The target is the protein component of ribonuclease P.

Target sequence: MMALTFRLRKHSDYQRVYKASRKQFAKQMTYFFTLRPQLGPDGTPLRDAEESTPRVGLTVGKVMGKAVDRNRIKRRMREAVRRNIASLSLPVDVVLHPRRSVIDLDFTVLDREVAQVFRMIQKAAEKQQEKQQDKQQNAPPPAS

Starting nanobody, numbered sequentially along the chain: EVQLVESGGGLVQAGGSLRLSCVASGILLRYQILAWYRQPPGNERDWVATIQGSKTKYADSVKGRFTVSRDNAKNTLYLQMNSLEPEDTATYYCWDVNKRIWGQGTLVTVSS

Modelled complex:
């Protein structure tokens, strides 16, 4: 099957992302993300194959317009995600909420914004991963 | 194509030391969670150590004797093994937790 292996599919996974995160804002979209655990509490790696890849979902509600408009938003977003997914190297679950402006936006601008959003997510996920490790197991001394 | 290649295994006397290397190609290890596993003859692969950023964790059986480290400039994961015991005899594998890719393994034999 095609590169849709990075697609977040289950409704329950969307709900988990919403519960685990706060809304973040970019110019053409809002987004949510959470880092999936990769290690058990003892440091042993979790070895489920689905736990290693980034997954990206879209939410395009009926307020965004008619079915034609919503499908156009979805198609343009999926292409921008496909072009930029490689910049996510941690197992994050991401939900994107594109604004209606995506219907007519220059694709180059959309592509650039998705790239920026994924860069922000990657940096935040890296910080979150290190903070959780330090806090739980080896809270570092303040200095030296 | 992402590959991990282990080296440094061999025959060593009990009490001795070895350093294993795992060289990566096609990916930068500095962004990865990495682990060492070992498979004793006729047994399943057992977890040995994990490195994530600057944090390390070890199986109880190797704590104090083994040290995992990473050299980002050489894109290489290391396992320093000291005070080796016959029970450490195994094929040692590096594993990239994020990509879920194994190396091919390197054999360590510890004789008494």
């Amino acid at each position: 099957m095609m590169a849709l292996t990075f697609r977040l599919r289950k409704h329950s996974d969307y709900q988990r992302v919403y519960k685990a995160s706060r809304k973040q804002f970019a110019k053409q979209m809002t987004y949510f993300f959470t880092l999936r655990p990769q290690l058990g509490p003892d440091g042993t790696p979790l070895r489920d194959a689905e736990e290693s890849t980034p997954r990206v979902g879209l939410t395009v509600g009926k307020v965004m317009g008619k079915a034609v408009d919503r499908n156009r938003i979805k198609r343009r977003m999926r292409e921008a995600v496909r072009r930029n997914i490689a910049s996510l190297s941690l197992p994050v679950d991401v939900v994107l909420h594109p604004r209606r402006s995506v219907i007519d936006l220059d694709f180059t601008v959309l592509d650039r914004e998705v790239a920026q959003v994924f860069r922000m997510i990657q940096k935040a996920a890296e910080k979150q991963q290190e903070k959780q490790q330090d806090k739980q197991q080896n809270a570092p001394p303040p200095a030296s | 194509e992402v590959q991990l290649v282990e080296s440094g295994g061999g025959l060593v006397q009990a009490g001795g030391s070895l350093r294993l290397s795992c060289v990566a190609s096609g990916i930068l290890l500095r962004y990865q969670i990495l682990a060492w596993y070992r498979q004793p003859p006729g047994n399943e692969r057992d977890w040995v150590a994990t490195i994530q950023g600057s944090k390390t964790k070890y199986a109880d059986s190797v704590k104090g004797r083994f040290t995992v480290s990473r050299d980002n400039a050489k894109n290489t994961l290391y396992l320093q093994m000291n005070s080796l015991e016959p029970e450490d005899t195994a094929t040692y594998y590096c594993w990239d937790v994020n990509k879920r890719i194994w190396g091919q393994g390197t054999l360590v034999t510890v004789s008494s």

Every structure here, and every rise, fall or lack of change in binding, is a computed estimate rather than a measurement.

## Step 1: I33F and V97Y

The binder's I33 lies in CDR1 and V97 in CDR3. The starting design has no reliable pose, so their contacts are unknown. Would I33F with V97Y change predicted binding?

Result: Yes, it is predicted to be weaker. The variant's pose is also uncertain. Both mutations add aromatic bulk, which may be hard to accommodate, but their effects cannot be separated.

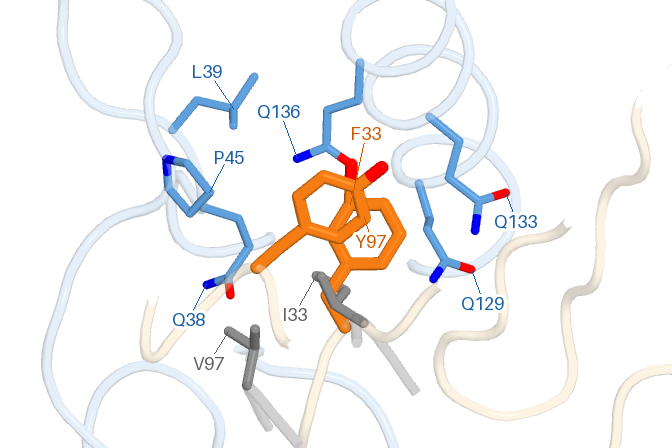
I33F and V97Y near target Q38, L39, P45 and Q129, with old side chains in gray, new ones in orange and target residues in blue. Only one of the repeated predictions is pictured each time, with dashes for its possible hydrogen bonds; the text counts only contacts that most of the models share.

## Step 2: Y31M and I33Y

The binder's Y31 and I33, both in CDR1, have no known partners. Is the Y31M, I33Y variant predicted to bind worse than the working design?

Result: Yes, it is worse in the prediction, and no clear pose emerges. A ring at 33 again accompanies a decline, though losing the ring at 31 could also be responsible.

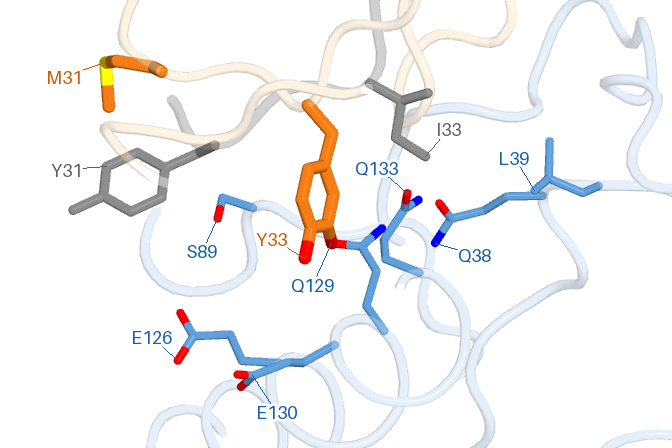
Y31M and I33Y near target Q38, L39, E126 and Q129.

## Step 3: T50S and R100E

The binder's T50 is in CDR2 and R100 in CDR3, with contacts unresolved. Do T50S and R100E together weaken or strengthen predicted binding?

Result: They weaken it. One removes a methyl group and the other reverses a charge, but with no dependable pose, neither can be singled out.

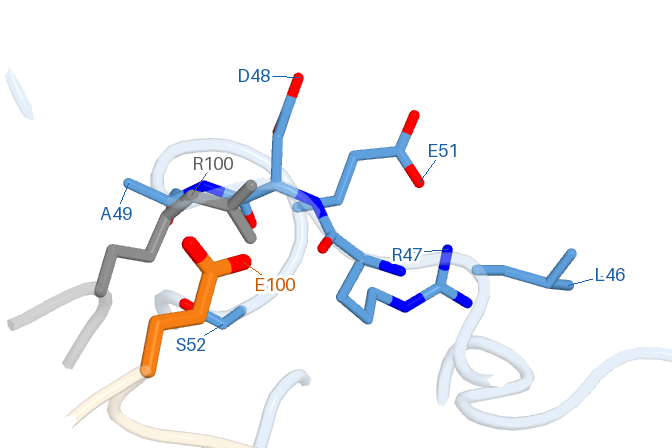
R100E near target R47, D48, E51 and S52.

## Step 4: K57N and R100S

K57N in CDR2 and R100S in CDR3 each swap a positive binder side chain, its partners unknown, for a smaller neutral one. Keep or toss?

Result: Either, as predicted binding is unaffected, and the starting design stays. The pose remains unsettled. Neither charge seems essential at this stage, unless the effects cancel.

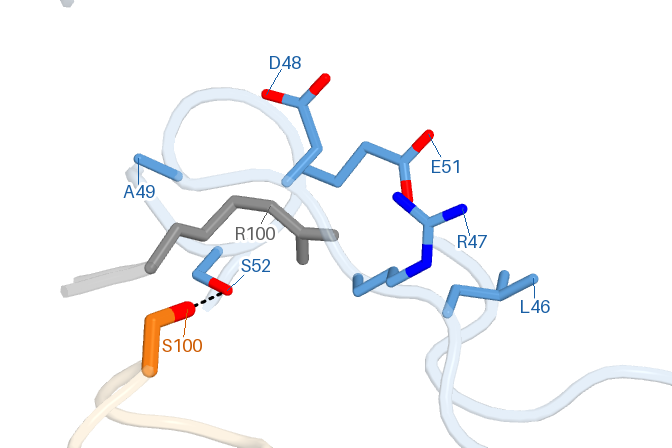
R100S near target R47, D48, A49 and S52.

## Step 5: L28I and K55R

The binder's L28 in CDR1 and K55 in CDR2 have no established contacts. With L28I and K55R, is the binder predicted to hold the target more tightly or more loosely?

Result: Neither; it is expected to bind about as well, still without a firm pose. Both swaps preserve the side chain's character, which may explain the lack of change.

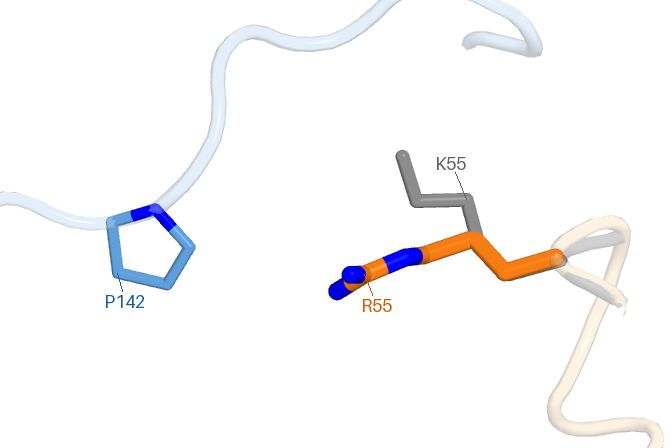
K55R near target P142, with the old binder laid onto the new pose.

## Step 6: T50F

T50F replaces a small polar CDR2 residue, its contacts undefined, with a large ring. Does this hurt or help predicted binding?

Result: It hurts. The pose stays uncertain, so crowding is only a possible reason, but this mutation alone is enough to cause a decline.

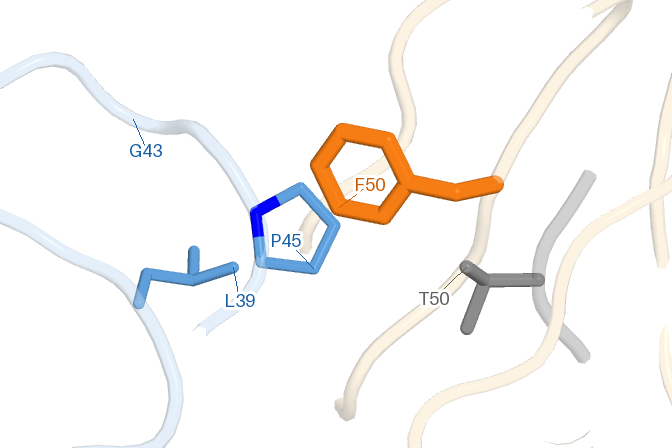
T50F near target L39, G43 and P45.

## Step 7: Q52V

What the binder's Q52 in CDR2 touches is unknown. Would Q52V leave predicted binding any different from the working design's?

Result: No, essentially no different. Valine gives up the amide's hydrogen bonding at no apparent cost, though in a complex too poorly defined to show why.

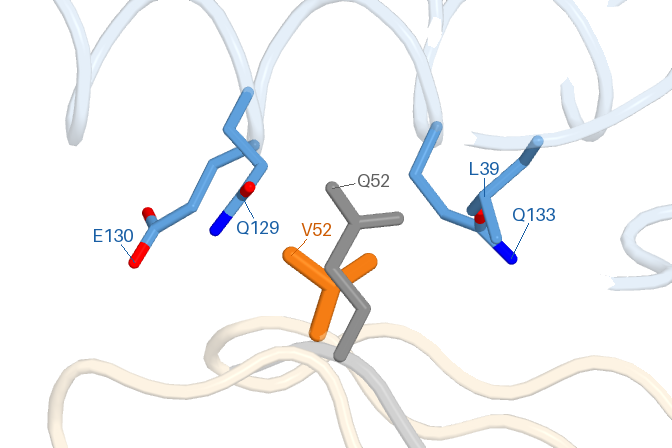
Q52V near target L39, Q129, E130 and Q133.

## Step 8: R30S

The binder's R30 in CDR1 has no identifiable partner. Is the R30S variant predicted to be a worse binder?

Result: No, it is about equivalent in the prediction, and is not carried forward. No trustworthy pose appears, and the long positive side chain seems dispensable in this background.

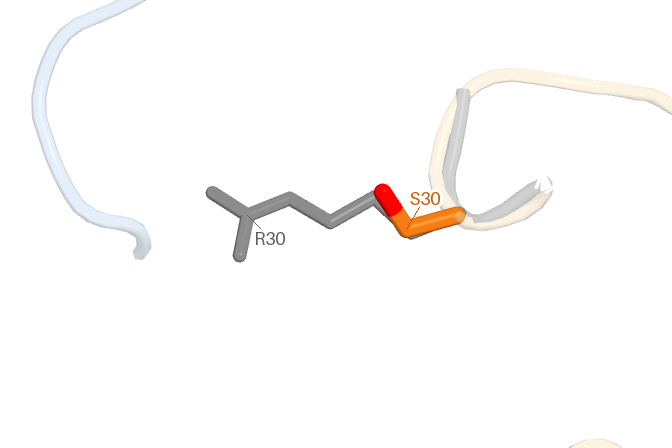
R30S, with the old binder laid onto the new pose and no target residue close enough to draw.

## Step 9: Q32K and I33M

These neighbors in the binder's CDR1 have no assignable contacts. Do Q32K and I33M weaken or strengthen predicted binding?

Result: They weaken it, and the pose is still in doubt. The added charge at 32 or the loss of isoleucine's compact, branched shape could be responsible.

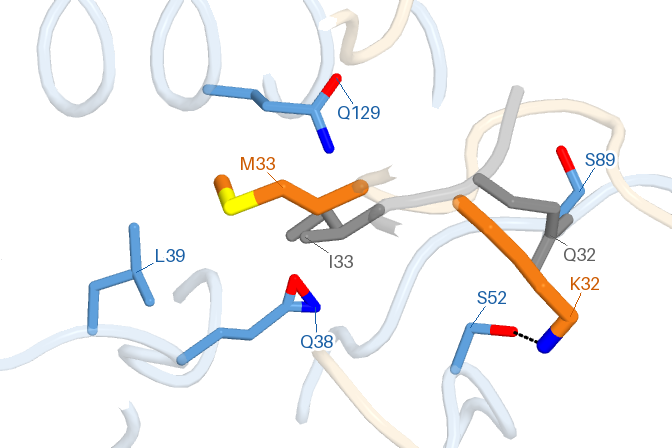
Q32K and I33M near target Q38, L39, S89 and Q129.

## Step 10: I33Y and Q52L

I33Y adds a ring to CDR1 and Q52L makes CDR2 more hydrophobic, both at sites with unknown partners. Keep or toss?

Result: Toss; predicted binding worsens, with no secure pose. Every variant replacing I33 has fared worse, which suggests isoleucine suits the position, although each carries another mutation too.

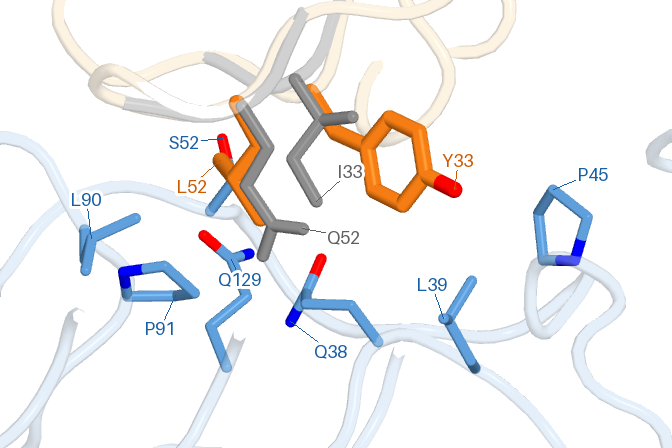
I33Y and Q52L near target Q38, L39, P45 and Q129, with the old binder laid onto the new pose.

## Step 11: K55R

K55R now comes alone, at a CDR2 position whose contacts remain unknown. Is the variant expected to bind more tightly or more loosely?

Result: Neither; it is predicted to bind about as well, and the starting design stays. The pose is unresolved, but retaining the positive charge plausibly makes this a mild change, as in step 5.

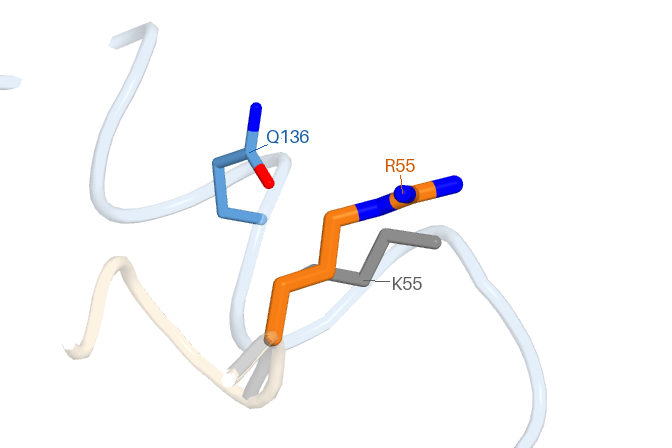
K55R near target Q136, with the old binder laid onto the new pose.

## Step 12: T56Q and K57F

The binder's T56 and K57 sit side by side in CDR2, with no known contacts. Do T56Q and K57F hurt or help predicted binding?

Result: They help, and this variant becomes the working design. A credible pose appears, with F57 resting against the target's loop residues D42 and G43, while Q56 has no consistent partner. A flat ring can lie close to the backbone at a glycine, so F57 is the likelier contributor, but neither mutation is tested alone.

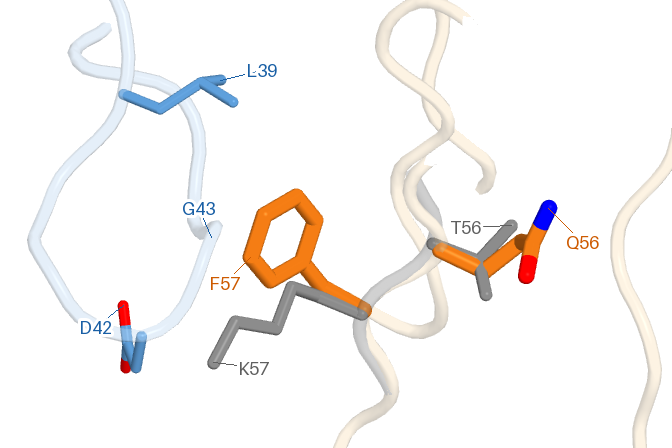
T56Q and K57F near target L39, D42 and G43, with the old binder laid onto the new pose.

## Step 13: L29S

The binder's L29 in CDR1 makes no lasting contact with the target. Would L29S change predicted binding?

Result: Yes, it is predicted to be much stronger, and L29S is carried forward. S29 has no stable partner either, but contacts shift elsewhere. The binder's Y31 now packs against target L90 and E126 and forms a backbone hydrogen bond with Q129. Meanwhile, binder Q52 loses target L39, F57 loses D42, and N72 loses a hydrogen bond to Q137.

The effect appears indirect: a small polar residue may let CDR1 settle differently and bring Y31 against the target's helix.

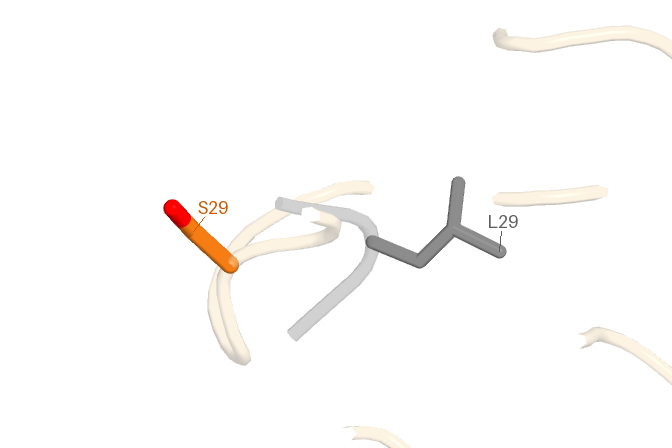
L29S, with the old binder laid onto the new pose and no target residue close enough to draw.

## Step 14: R30S

In the working design, the binder's R30 lies against target E130. Is the R30S variant now predicted to bind worse?

Result: No, it is better in the prediction, and becomes the working design. S30 hydrogen bonds to E130, and the binder's Q52 regains its packing against target L39.

Arginine might seem the natural partner for glutamate, but here it only packs against it, and a short hydroxyl apparently fits better. The same mutation was neutral in step 8, so its value probably depends on how the intervening mutations position CDR1.

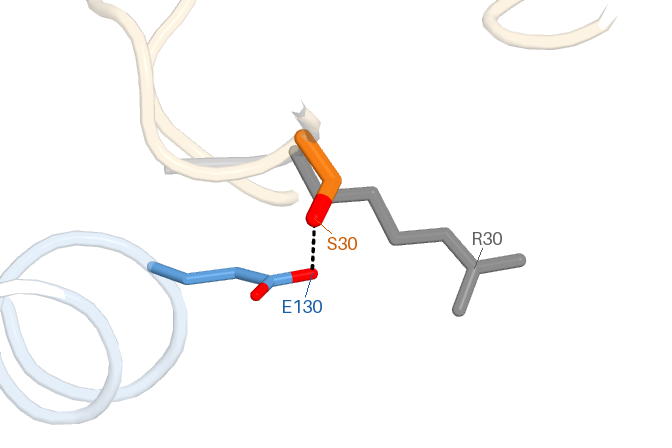
R30S beside target E130.

## Step 15: Q32G

The binder's Q32 in CDR1 only grazes target Q129. Does Q32G weaken or strengthen predicted binding?

Result: It weakens it, and Q32 stays. G32 still brushes Q129, and the binder's Y31 even gains packing against target E130, so the contacts do not explain the loss. Glycine may make the loop too flexible.

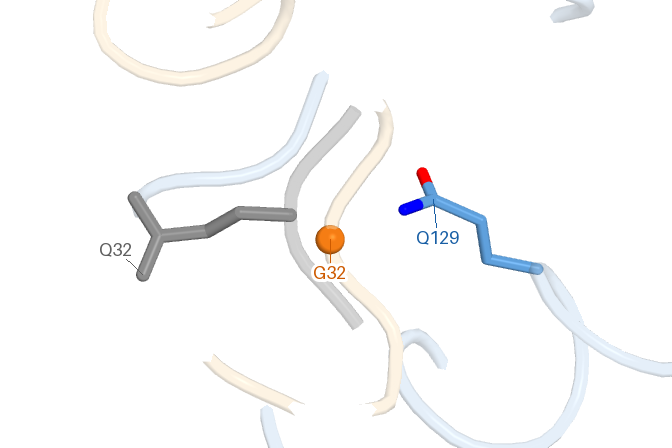
Q32G beside target Q129.

## Step 16: Y31L and K55L

The binder's Y31 packs against target L90 and E126, with a backbone hydrogen bond to Q129. Its K55 lies against Q133 and forms a salt bridge with D134. Y31L with K55L: keep or toss?

Result: Toss; predicted binding worsens greatly. L31 keeps the backbone bond but trades L90 and E126 for E130. L55 touches Q133 and Q137 but cannot form the salt bridge. Other binder residues suffer too: S30 loses its hydrogen bond to E130, I33 its packing on Q129, and Q52 its bond to the Q129 backbone.

Losing both a broad ring and a charge pair probably loosens the fit along this part of the target, though each mutation's share is unknown.

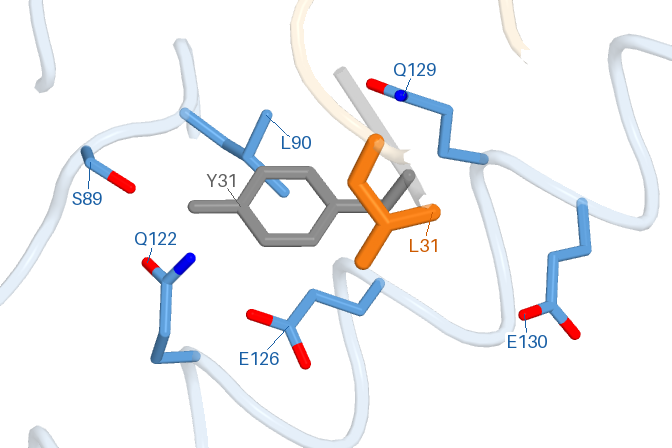
Y31L near target L90, E126, Q129 and E130.

## Step 17: R100Y

The binder's R100 in CDR3 hydrogen bonds to the backbone of target R47 and packs against A49 and S52. Is R100Y predicted to bind more tightly or more loosely?

Result: More loosely, so R100 stays. Y100 retains the R47 bond and the A49 contact but loses S52. A rigid ring may follow this surface less well than arginine's flexible chain. R100S was tolerated in step 4, but alongside another mutation and before any pose was established.

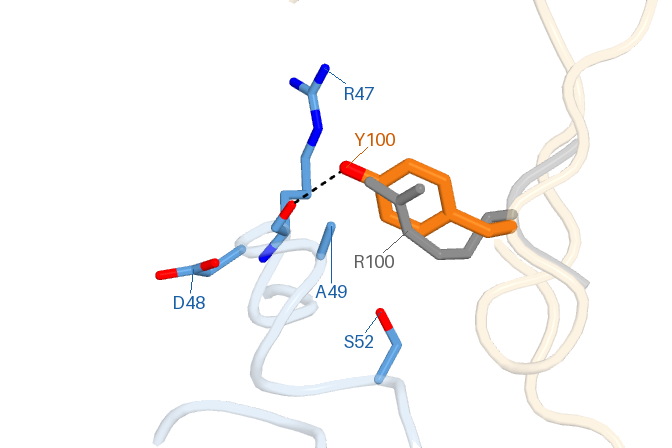
R100Y near target R47, D48, A49 and S52.

## Step 18: Q32R

The binder's Q32 makes only glancing contact with target Q129. Does Q32R hurt or help predicted binding?

Result: Neither, and the working design is unchanged. R32 touches Q129 just as lightly. Together with step 15, this suggests that having a side chain here matters more for the loop's shape than for contact with the target.

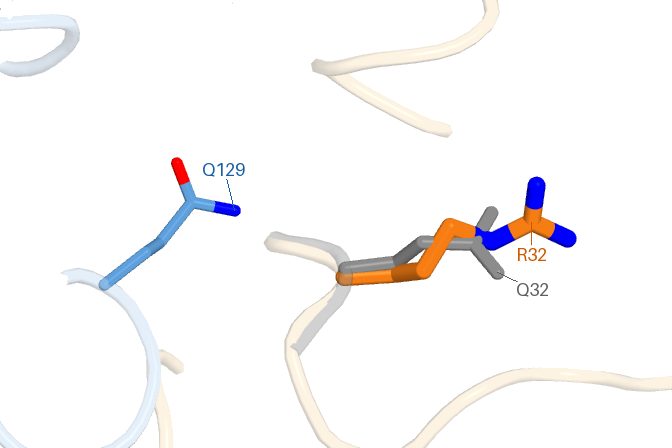
Q32R beside target Q129.

## What the predictions favor

The best design is the one from step 14, carrying L29S, R30S, T56Q and K57F. It has a confidently modelled interface and is predicted to bind far better than the start.

Final sequence: EVQLVESGGGLVQAGGSLRLSCVASGILSSYQILAWYRQPPGNERDWVATIQGSKQFYADSVKGRFTVSRDNAKNTLYLQMNSLEPEDTATYYCWDVNKRIWGQGTLVTVSS

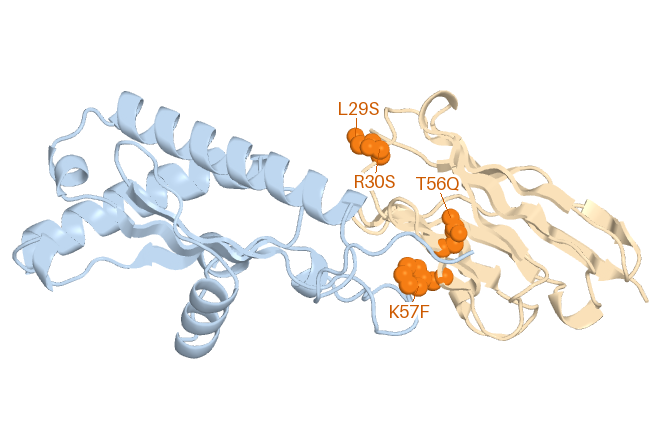
The whole final complex, with the target in pale blue, the binder in pale orange and side chains that differ from the start as orange spheres.

Around the target's helix at E126 to E130, the predictions favor small polar residues at binder positions 29 and 30, with the hydroxyl at 30 bonding to E130. Tyrosine at 31 covers L90 and E126. Hydrogen bonds from Y31, Q52 and N98 converge on target Q129, and a positive side chain at 55 pairs with nearby D134.

The target's loop from Q38 to R47 takes mostly hydrophobic and aromatic packing. Binder I33 and T50 meet L39, F57 covers L39, D42 and G43, and V97 meets P45. The framework's W47 lies along D42 to P45, while Y37, W95 and W102 pack against R47, though these aromatic residues were never varied. Arginine at 100 extends the contact to A49 and S52.

The predictions argue against restoring the long side chains at 29 and 30, and against glycine at 32, phenylalanine at 50, tyrosine at 100, or leucines at 31 and 55 together. Replacing I33 also looks unfavorable, though that evidence comes only from paired mutations without a reliable pose.